The target is a MarR family winged helix-turn-helix transcriptional regulator from Pseudomonadota, and the sequence shown may be one domain of it: MGEFDVLAALRRKGPPYQLSPNQLQSMVLISSGALTNRINRLEEAALVTRSPDPEDRRGVIVTLTDKGLAVIEDAVVHHLAAEAELIETLDAEERAQLAGLLKKLLQAHED
The starting binder is an antibody Fv, a heavy-chain variable domain (HC) and a light-chain variable domain (LC), each numbered sequentially from its first residue: VH: QVQLQQWGAGLLKPSETLSLTCGVYGESLSGHYWSWVRQPPGKRLEWIGEISSSGTTYYHPSLKSRVTISLDMSKNQFSLNLTSVTAADTAVYFCARFPSYGDKSSGPWGQGTLVTVSS VL: DIQMTQSPSFVSASVGDRVTITCRASQGDFYRLAWYQQKPGKAPKLVIYAADKLQSGVPSRFSGSGSGTEFTLTISSLQPEDFATYYCQHGSSDLSFGQGTKLEIK

Here is the predicted structure of the unmutated complex.
Amino acid sequence: MGEFDVLAALRRKGPPYQLSPNQLQSMVLISSGALTNRINRLEEAALVTRSPDPEDRRGVIVTLTDKGLAVIEDAVVHHLAAEAELIETLDAEERAQLAGLLKKLLQAHED
Amino acid sequence: QVQLQQWGAGLLKPSETLSLTCGVYGESLSGHYWSWVRQPPGKRLEWIGEISSSGTTYYHPSLKSRVTISLDMSKNQFSLNLTSVTAADTAVYFCARFPSYGDKSSGPWGQGTLVTVSS
Amino acid sequence: DIQMTQSPSFVSASVGDRVTITCRASQGDFYRLAWYQQKPGKAPKLVIYAADKLQSGVPSRFSGSGSGTEFTLTISSLQPEDFATYYCQHGSSDLSFGQGTKLEIK
């Protein structure tokens, strides 16, 4: 259910629950086409809306609707509870250490 | 499905005004940008400008002083006027529907009108 | 203003060949990147939008890819009807088109 990843990213952003497609792609880590398809399906279901970027009228801002917020908040109790428990076993320093270790591994495979 | 058909004079003398009309069939003008794009012989496509269904116009800065795009909701048509033409305005002119948002598909396009400005 | 640079400018290929065309954009907005096919005397025809979404009615041998500032159009097995000029386009406010890639029969 990849559509919930998009809703979750928007919810995590906080009010007014807005992200560009470029920002969403960086948070959801999926192909361009898959993300566009998910945004289209969410808009058809009235869970998100598109609006113009204030600085470029053809730019896109994706916003949760009231219906979309209700859907993701209902789902969060069930889907993300276990993930939140996993994250809660690590404190802020441990999360920073894990991020550092992952970065070290990525750098080791560079040319 | 939606179709665009365009008409207007294709042969002009320098200093005349180019005037083209695009008719939209199969939907109303609401909710889109109605655009003019031209292509000089052997060159890339060049966006000229567009009009929204509310009547707001946007023009390429290089043409802004000479371009007028108009909307006729009652006829479901939009038009292009380009004043003071020169040989540099010789091109195929297309009308097209472009989406309000860049992540949506564009089209359809009109069939094109070759406009030749004699010297 | 968004600059669009295509490469190569010209491809000579045979029916059945695989062809890849590249577009570099000065500002990388994958969701606004499109590819058009244009045959002589005809209006451009949308092939790909949002970098890799296939337009309805376009054969599946066409595909798009890319992220950041580099994007590609691939035709997996050329057909006779695919010989045309191809343009990339950024859906900025002023719409920016690449200079084109002419695909000719060898």
């Amino acid at each position: 259910m990849g559509e919930f990843d998009v809703l979750a990213a928007l919810r995590r952003k906080g009010p007014p629950y807005q992200l560009s497609p470029n920002q969403l792609q960086s948070m959801v880590l999926i192909s361009s086409g898959a993300l566009t398809n998910r945004i289209n399906r969410l808009e058809e279901a009235a869970l998100v809306t598109r609006s113009p970027d204030p600085e470029d009228r053809r730019g896109v801002i994706v916003t949760l609707t009231d219906k979309g917020l209700a859907v993701i908040e209902d789902a969060v109790v069930h889907h993300l509870a276990a993930e939140a428990e996993l994250i809660e076993t690590l404190d802020a320093e441990e999360r920073a250490q894990l991020a550092g270790l992952l970065k070290k591994l990525l750098q080791a495979h560079e040319d | 499905q939606v179709q665009l058909q365009q008409w207007g004079a294709g042969l002009l003398k320098p200093s005349e005004t180019l005037s083209l009309t695009c008719g939209v069939y199969g939907e109303s003008l609401s909710g889109h940008y109605w655009s003019w794009v031209r292509q000089p012989p052997g060159k890339r496509l060049e966006w000229i400008g567009e009009i929204s269904s509310s009547g707001t116009t946007y023009y390429h800065p290089s043409l802004k002083s000479r371009v007028t795009i108009s909307l006729d909701m009652s006829k479901n048509q939009f038009s292009l006027n380009l004043t003071s033409v020169t040989a540099a305005d010789t091109a195929v002119y297309f009308c097209a529907r472009f989406p309000s948002y860049g992540d949506k598909s564009s089209g359809p396009w009109g069939q094109g009108t070759l406009v030749t400005v004699s010297s | 203003d968004i600059q669009m640079t295509q490469s190569p400018s010209f491809v000579s290929a045979s029916v059945g060949d695989r062809v890849t065309i590249t577009c570099r954009a000065s500002q990388g907005d994958f969701y606004r990147l499109a590819w058009y096919q244009q045959k002589p005397g005809k209006a451009p025809k949308l092939v790909i939008y949002a970098a890799d979404k296939l337009q309805s009615g376009v054969p599946s041998r066409f595909s798009g890819s890319g992220s950041g500032t580099e994007f590609t159009l691939t035709i997996s097995s050329l057909q006779p009807e695919d010989f045309a000029t191809y343009y990339c386009q950024h859906g900025s406010s002023d719409l920016s088109f690449g200079q084109g890639t002419k695909l000719e029969i060898k």
Every structure and every binding outcome described here is calculated by a model; none has been measured.

The first variant carries three substitutions, G102A in HC and F30G and S93P in LC. Engineered into the parent (the best design so far, here the starting one), they are predicted to tighten binding to the target. In CDR-H3, HC Gly102 shares a backbone-to-backbone hydrogen bond with target Arg58; Ala102 keeps it and adds side-chain contact with the same arginine. In CDR-L1, LC Phe30 covers target Pro21, Asn22, Gln25 and Ser32, whereas Gly30 only grazes Asn22 and Ser32. In CDR-L3, LC Ser93 hydrogen-bonds to Asp56, Arg57 and Arg58; Pro93 keeps the backbone bonds to the two arginines and rests against Asp56. Alanine is probably small enough to fit without disturbing its backbone bond, but the gain cannot be assigned to any one change. All three carry forward.

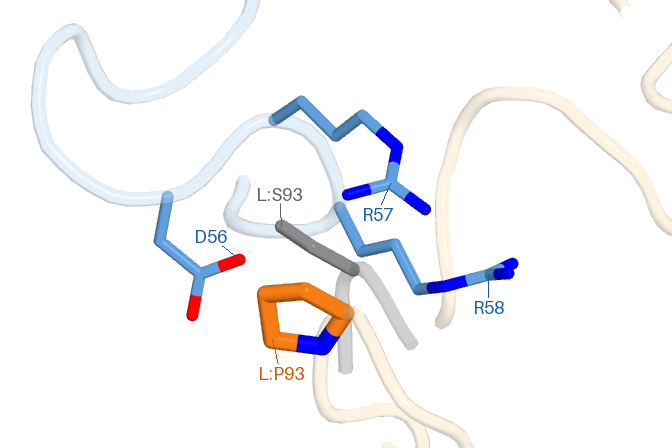
Close-up of LC S93P near target Asp56, Arg57 and Arg58, with the old side chain in gray, the new one in orange and the target's residues in blue. Each close-up shows one of several predicted models, with close polar atoms joined by dashes; the description keeps to bonds found in a majority of the models.

The next variant combines HC K104F with LC Q55A. With both in place, predicted binding comes out far weaker than for the parent. HC Lys104, in CDR-H3, forms a salt bridge with target Glu43, hydrogen-bonds to Asn40 and lies along Arg50, despite sharing that arginine's positive charge. LC Gln55, in CDR-L2, has no lasting contact to lose. The model offers no reliable placement for the variant, so its new contacts cannot be read. A likely reason is that phenylalanine, being uncharged, cannot replace the salt bridge to Glu43. The parent stays as it was.

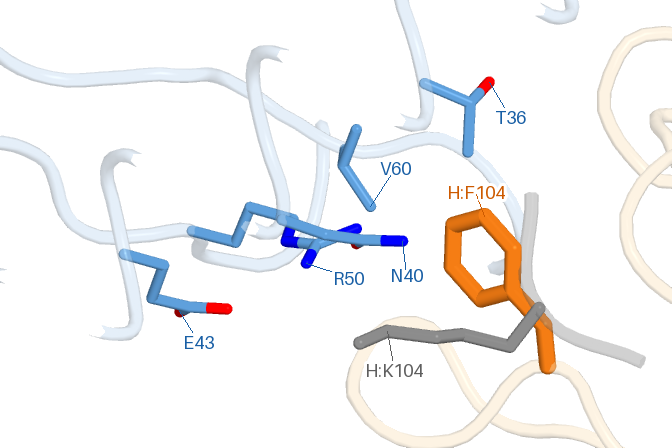
Close-up of HC K104F near target Thr36, Asn40, Glu43, Arg50 and Val60.

Now take HC S106F together with LC R32E and LC P93S. Should these be made, recognition of the target is predicted to deteriorate severely. HC Ser106, in CDR-H3, has no stable contact with the target. LC Arg32, in CDR-L1, forms a salt bridge with target Asp56, and LC Pro93 touches Asp56 while its backbone bonds to Arg57 and Arg58. P93S restores the residue of the starting design. The variant's pose is too uncertain to interpret, but R32E puts a negative charge where a positive one met Asp56, so repulsion may contribute. The three effects cannot be separated, and none of the substitutions is kept.

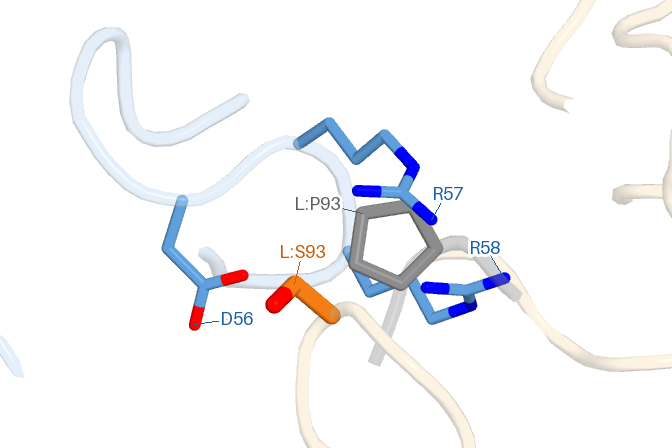
Close-up of LC P93S near target Asp56, Arg57 and Arg58.

LC L95Q is a single substitution in CDR-L3. Introducing it into the parent is predicted to increase the binder's affinity for the target. Leu95 rests on target Arg58, while Gln95 makes only slight contact with it. Around that arginine the contacts are redistributed: HC Tyr33 now lies against it and the HC Pro99 backbone bonds to it, while HC Ala102 and the LC Ser92 backbone let go. LC Pro93 also reaches Arg57. A polar glutamine may simply suit the surroundings of a charged arginine better than a greasy leucine does, though the mixed contact changes do not prove it. L95Q joins the parent.

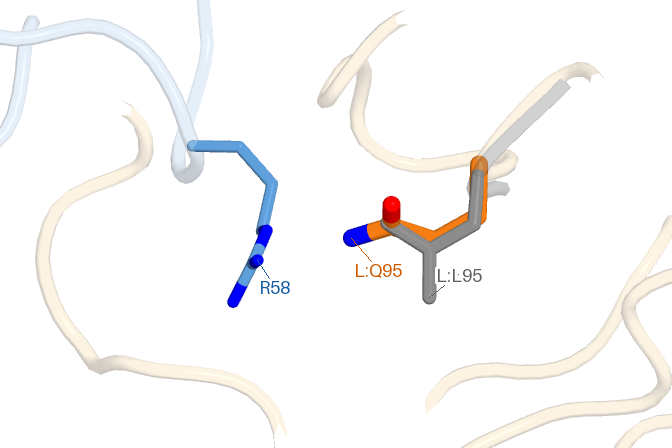
Close-up of LC L95Q near target Arg58.

Two CDR-H3 substitutions follow, HC F98M and HC Y101H. Engineered into the parent, the pair is predicted to loosen binding to the target drastically. HC Phe98 lightly touches target Arg58, whereas HC Tyr101 is a broad contact, lying across Arg50, Ser51, Pro52 and Val60. No dependable pose is available for the variant. Histidine is smaller than tyrosine and may cover less of that surface, but with two changes made at once the loss cannot be pinned on either. Both are dropped.

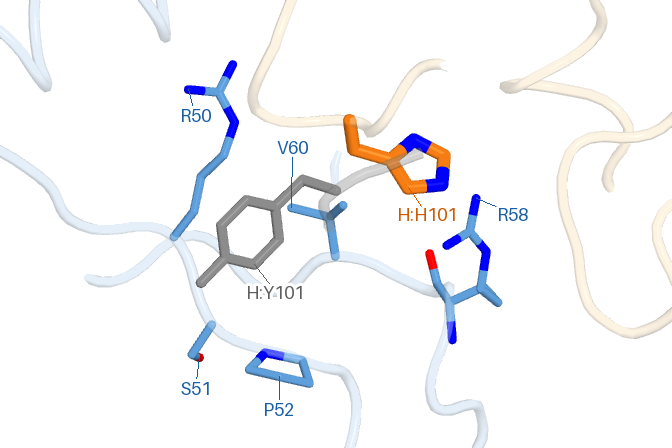
Close-up of HC Y101H, laid onto the earlier design's pose, near target Arg50, Ser51, Pro52, Arg58 and Val60.

LC G91Q changes one residue in CDR-L3. With this substitution, predicted binding comes out far weaker than for the parent. Gly91 barely meets target Arg58, so there is little direct contact to lose, and the model does not settle on a believable pose for Gln91. The contacts alone do not explain so large a drop; one possibility is that the tightly packed loop has no room for a longer side chain. Glycine stays.

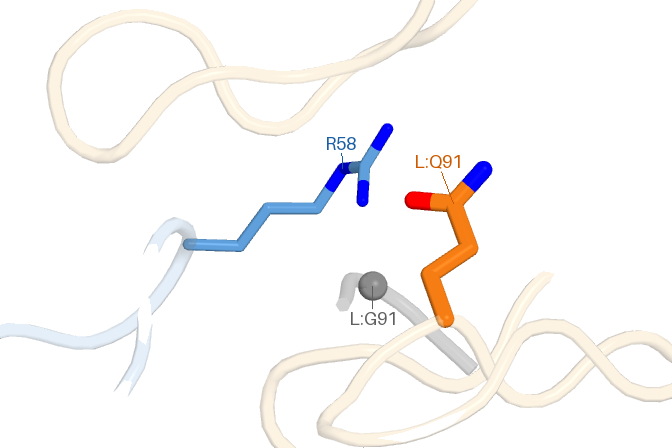
Close-up of LC G91Q near target Arg58.

HC S100E and HC Y101H come next, again in CDR-H3. Should both be made, recognition of the target is predicted to improve. Ser100 only skims target Arg58; Glu100 bonds to it through its backbone. His101 keeps contact with Arg50 but gives up Tyr101's reach to Ser51, Pro52 and Val60. Elsewhere, HC Ala102 again rests on Arg58, and the LC Arg32 side chain hydrogen-bonds to that residue's backbone. The negative charge of Glu100 probably suits a surface rich in arginine. Y101H is evidently tolerable in this pairing, which casts some suspicion on F98M in the earlier pair, without proving it. Both substitutions are carried forward.

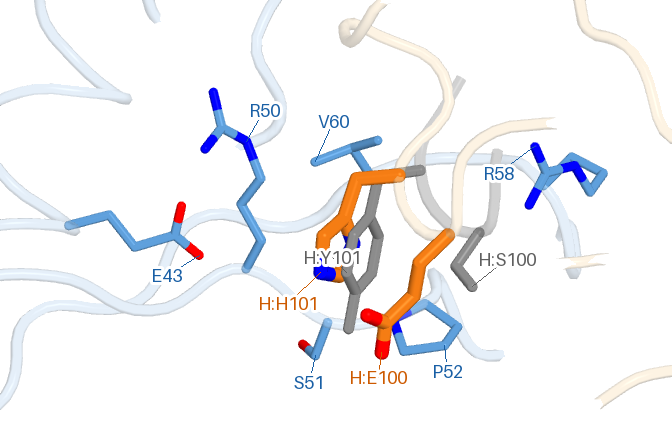
Close-up of HC S100E and HC Y101H near target Glu43, Arg50, Ser51, Pro52, Arg58 and Val60.

LC A51G trims a small residue in CDR-L2. Introducing it into the parent is predicted to leave the binder's affinity for the target about unchanged. Ala51 and Gly51 both make only marginal contact with target Ser32, though the neighboring LC Ala50 gains a backbone hydrogen bond to that serine. Removing one methyl group from the edge of the interface probably costs little. The parent keeps Ala51.

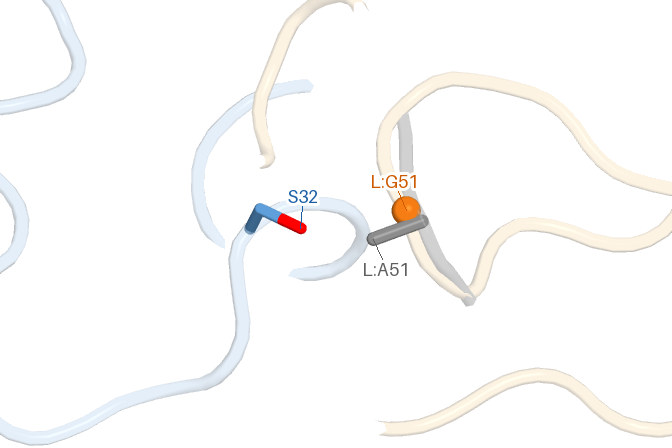
Close-up of LC A51G near target Ser32.

The following variant joins HC Y33F with LC Y31G and LC S92G. Engineered into the parent, the trio is predicted to loosen binding to the target greatly. HC Tyr33, in CDR-H1, lies on target Arg58. LC Tyr31, in CDR-L1, covers Pro21, Asn22 and Val60, and its side chain hydrogen-bonds to the Val60 backbone. LC Ser92, in CDR-L3, has only a faint contact with Arg58. The variant's own contacts cannot be trusted. Y31G removes the most contact, since glycine has no side chain to cover that patch, but the shares of the three remain unknown. None is kept.

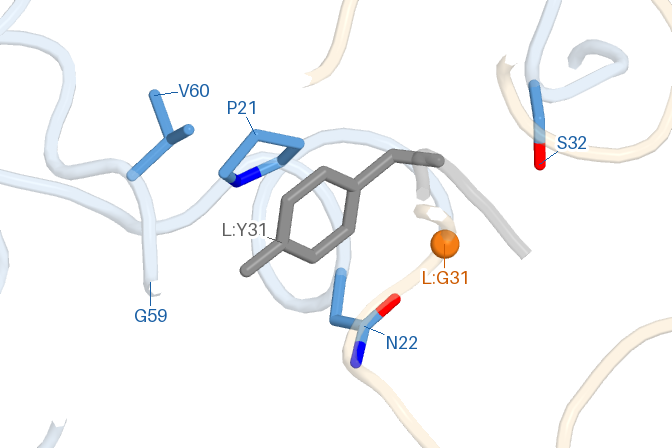
Close-up of LC Y31G, laid onto the earlier design's pose, near target Pro21, Asn22, Ser32, Gly59 and Val60.

Here LC R32E is tried by itself. With it, predicted binding comes out far weaker than for the parent. Arg32 pairs with target Asp56 and also hydrogen-bonds to the backbone of Arg58. Glu32 brings a negative charge toward the negative Asp56, so attraction probably becomes repulsion. Although the new pose is unreliable, this variant isolates the substitution: the reversal is damaging without any partner. Arg32 remains.

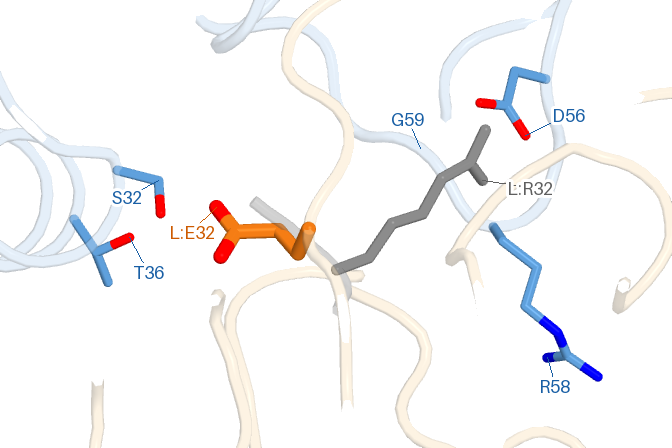
Close-up of LC R32E near target Ser32, Thr36, Asp56, Arg58 and Gly59.

HC H101L revisits the middle of CDR-H3. Should it be made, recognition of the target is predicted to deteriorate, plainly though not drastically. Leu101 touches target Arg50, Ser51, Pro52 and Val60, where His101 touches only Arg50. Yet the HC Glu100 backbone and the LC Arg32 side chain both lose their hydrogen bonds to Arg58. Those lost polar contacts may outweigh the added greasy one, a reminder that more local contact need not mean better predicted binding. His101 stays.

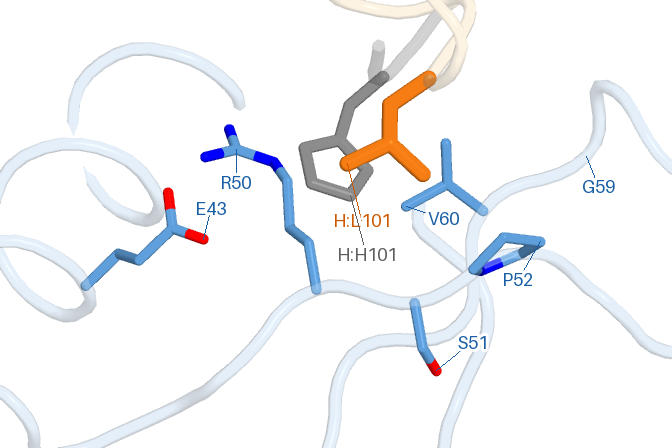
Close-up of HC H101L near target Glu43, Arg50, Ser51, Pro52, Gly59 and Val60.

HC K104T is now paired with LC R32E. Introducing both into the parent is predicted to decrease the binder's affinity for the target severely. Lys104 holds a salt bridge with target Glu43, which an uncharged threonine cannot make, and Arg32 holds the one with Asp56. No usable pose emerges. Because R32E alone is already predicted to be very harmful in this same parent, the result says little about K104T. Neither is adopted.

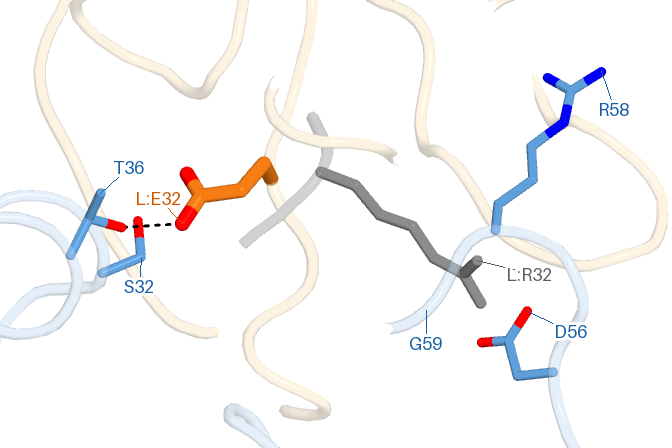
Close-up of LC R32E near target Ser32, Thr36, Asp56, Arg58 and Gly59.

HC E50Q is a single substitution in CDR-H2. Engineered into the parent, it is predicted to loosen binding to the target profoundly. Glu50 forms a salt bridge with target Arg57. Glutamine is similar in size but neutral, so the loss of charge is the likely cause, even though the variant's pose is not dependable. Glu50 is retained.

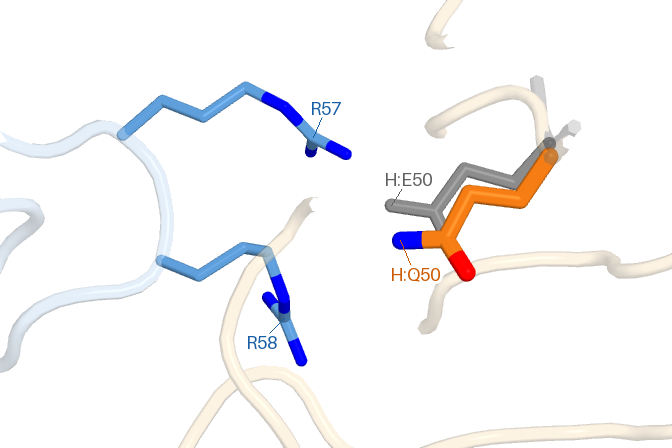
Close-up of HC E50Q, laid onto the earlier design's pose, near target Arg57 and Arg58.

The next three substitutions are all in HC: Y33F, A102I and D103R. With them, predicted binding comes out far weaker than for the parent. Tyr33 and Ala102 both rest on target Arg58, while Asp103, in CDR-H3, forms a salt bridge with Arg50. D103R sets positive against positive there, a plausible source of trouble, but the variant cannot separate it from the other two. The parent is unchanged.

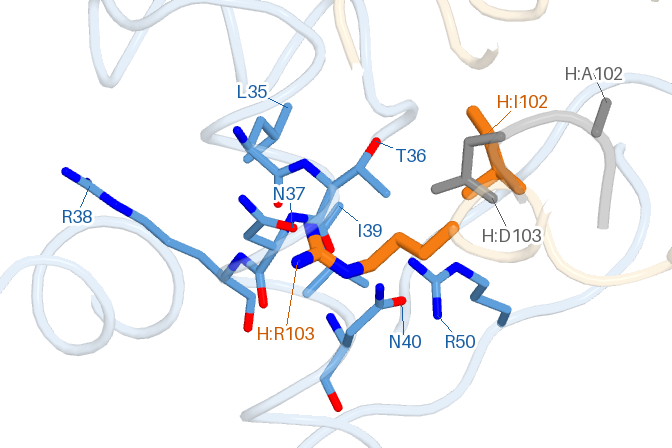
Close-up of HC A102I and HC D103R, laid onto the earlier design's pose, near target Leu35, Thr36, Asn37, Arg38, Ile39, Asn40 and Arg50.

HC P99Q, LC R32E and LC S92M are then combined. Should they be made, recognition of the target is predicted to deteriorate badly. The Pro99 backbone bonds to target Arg58, Ser92 hardly reaches that residue, and Arg32 pairs with Asp56. The charge reversal at Arg32 is expected to be enough by itself, so P99Q and S92M remain unjudged. All three are set aside.

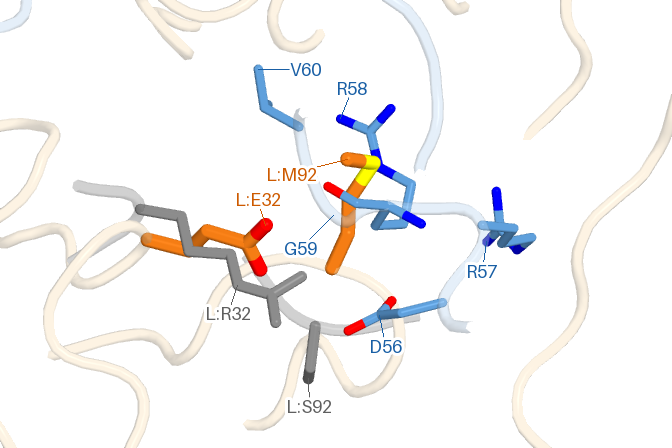
Close-up of LC R32E and LC S92M, laid onto the earlier design's pose, near target Asp56, Arg57, Arg58, Gly59 and Val60.

Another variant brings together HC Y33L, HC D103R and LC A50P. Introducing them into the parent is predicted to decrease the binder's affinity for the target heavily. Tyr33 lies on target Arg58, Asp103 pairs with Arg50, and LC Ala50, in CDR-L2, shares a backbone-to-backbone hydrogen bond with Gly33. As before, D103R probably creates repulsion at Arg50, but the blame cannot be divided. None is kept.

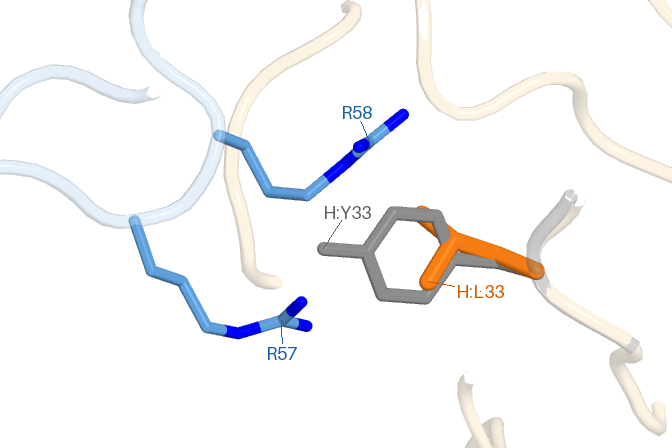
Close-up of HC Y33L, laid onto the earlier design's pose, near target Arg57 and Arg58.

The best design overall is therefore the parent formed when HC S100E and Y101H were added to HC G102A and LC F30G, S93P and L95Q. It is predicted to bind far more strongly than the starting design. Its sequence is: VH: QVQLQQWGAGLLKPSETLSLTCGVYGESLSGHYWSWVRQPPGKRLEWIGEISSSGTTYYHPSLKSRVTISLDMSKNQFSLNLTSVTAADTAVYFCARFPEHADKSSGPWGQGTLVTVSS VL: DIQMTQSPSFVSASVGDRVTITCRASQGDGYRLAWYQQKPGKAPKLVIYAADKLQSGVPSRFSGSGSGTEFTLTISSLQPEDFATYYCQHGSPDQSFGQGTKLEIK

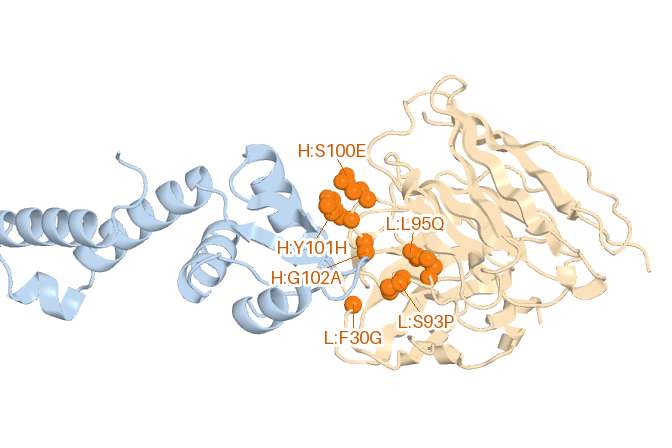
The whole final complex, with the target in pale blue, the binder in pale orange and the side chains that differ from the start as orange spheres.

What this target wants, as far as the predictions go, is charge matched to charge. Its Arg50, Arg57 and Arg58 favor acidic partners: HC Glu50 is the clearest case, since merely neutralizing it is very costly, and HC Asp103 probably matters too, though D103R was only tried in company. Target Asp56 calls for a positive side chain at LC 32, where glutamate fails even alone. HC Lys104 appears to serve Glu43 in the same way, but both of its replacements came with other changes.

Around Arg58, the predictions favor polar glutamine over leucine at LC 95 and glycine over glutamine at LC 91. HC Glu100 with His101 is favored as a pair, and leucine at 101 is worse than histidine. HC Ala102, LC Gly30 and LC Pro93 are supported only as a group. LC 51 tolerates either alanine or glycine. Tyrosines at HC 33 and LC 31 offer broad contact and are sensible to keep, though no variant tests them alone. Above all, avoid reversing a charge that already has its partner, and do not judge a substitution by the amount of contact it adds.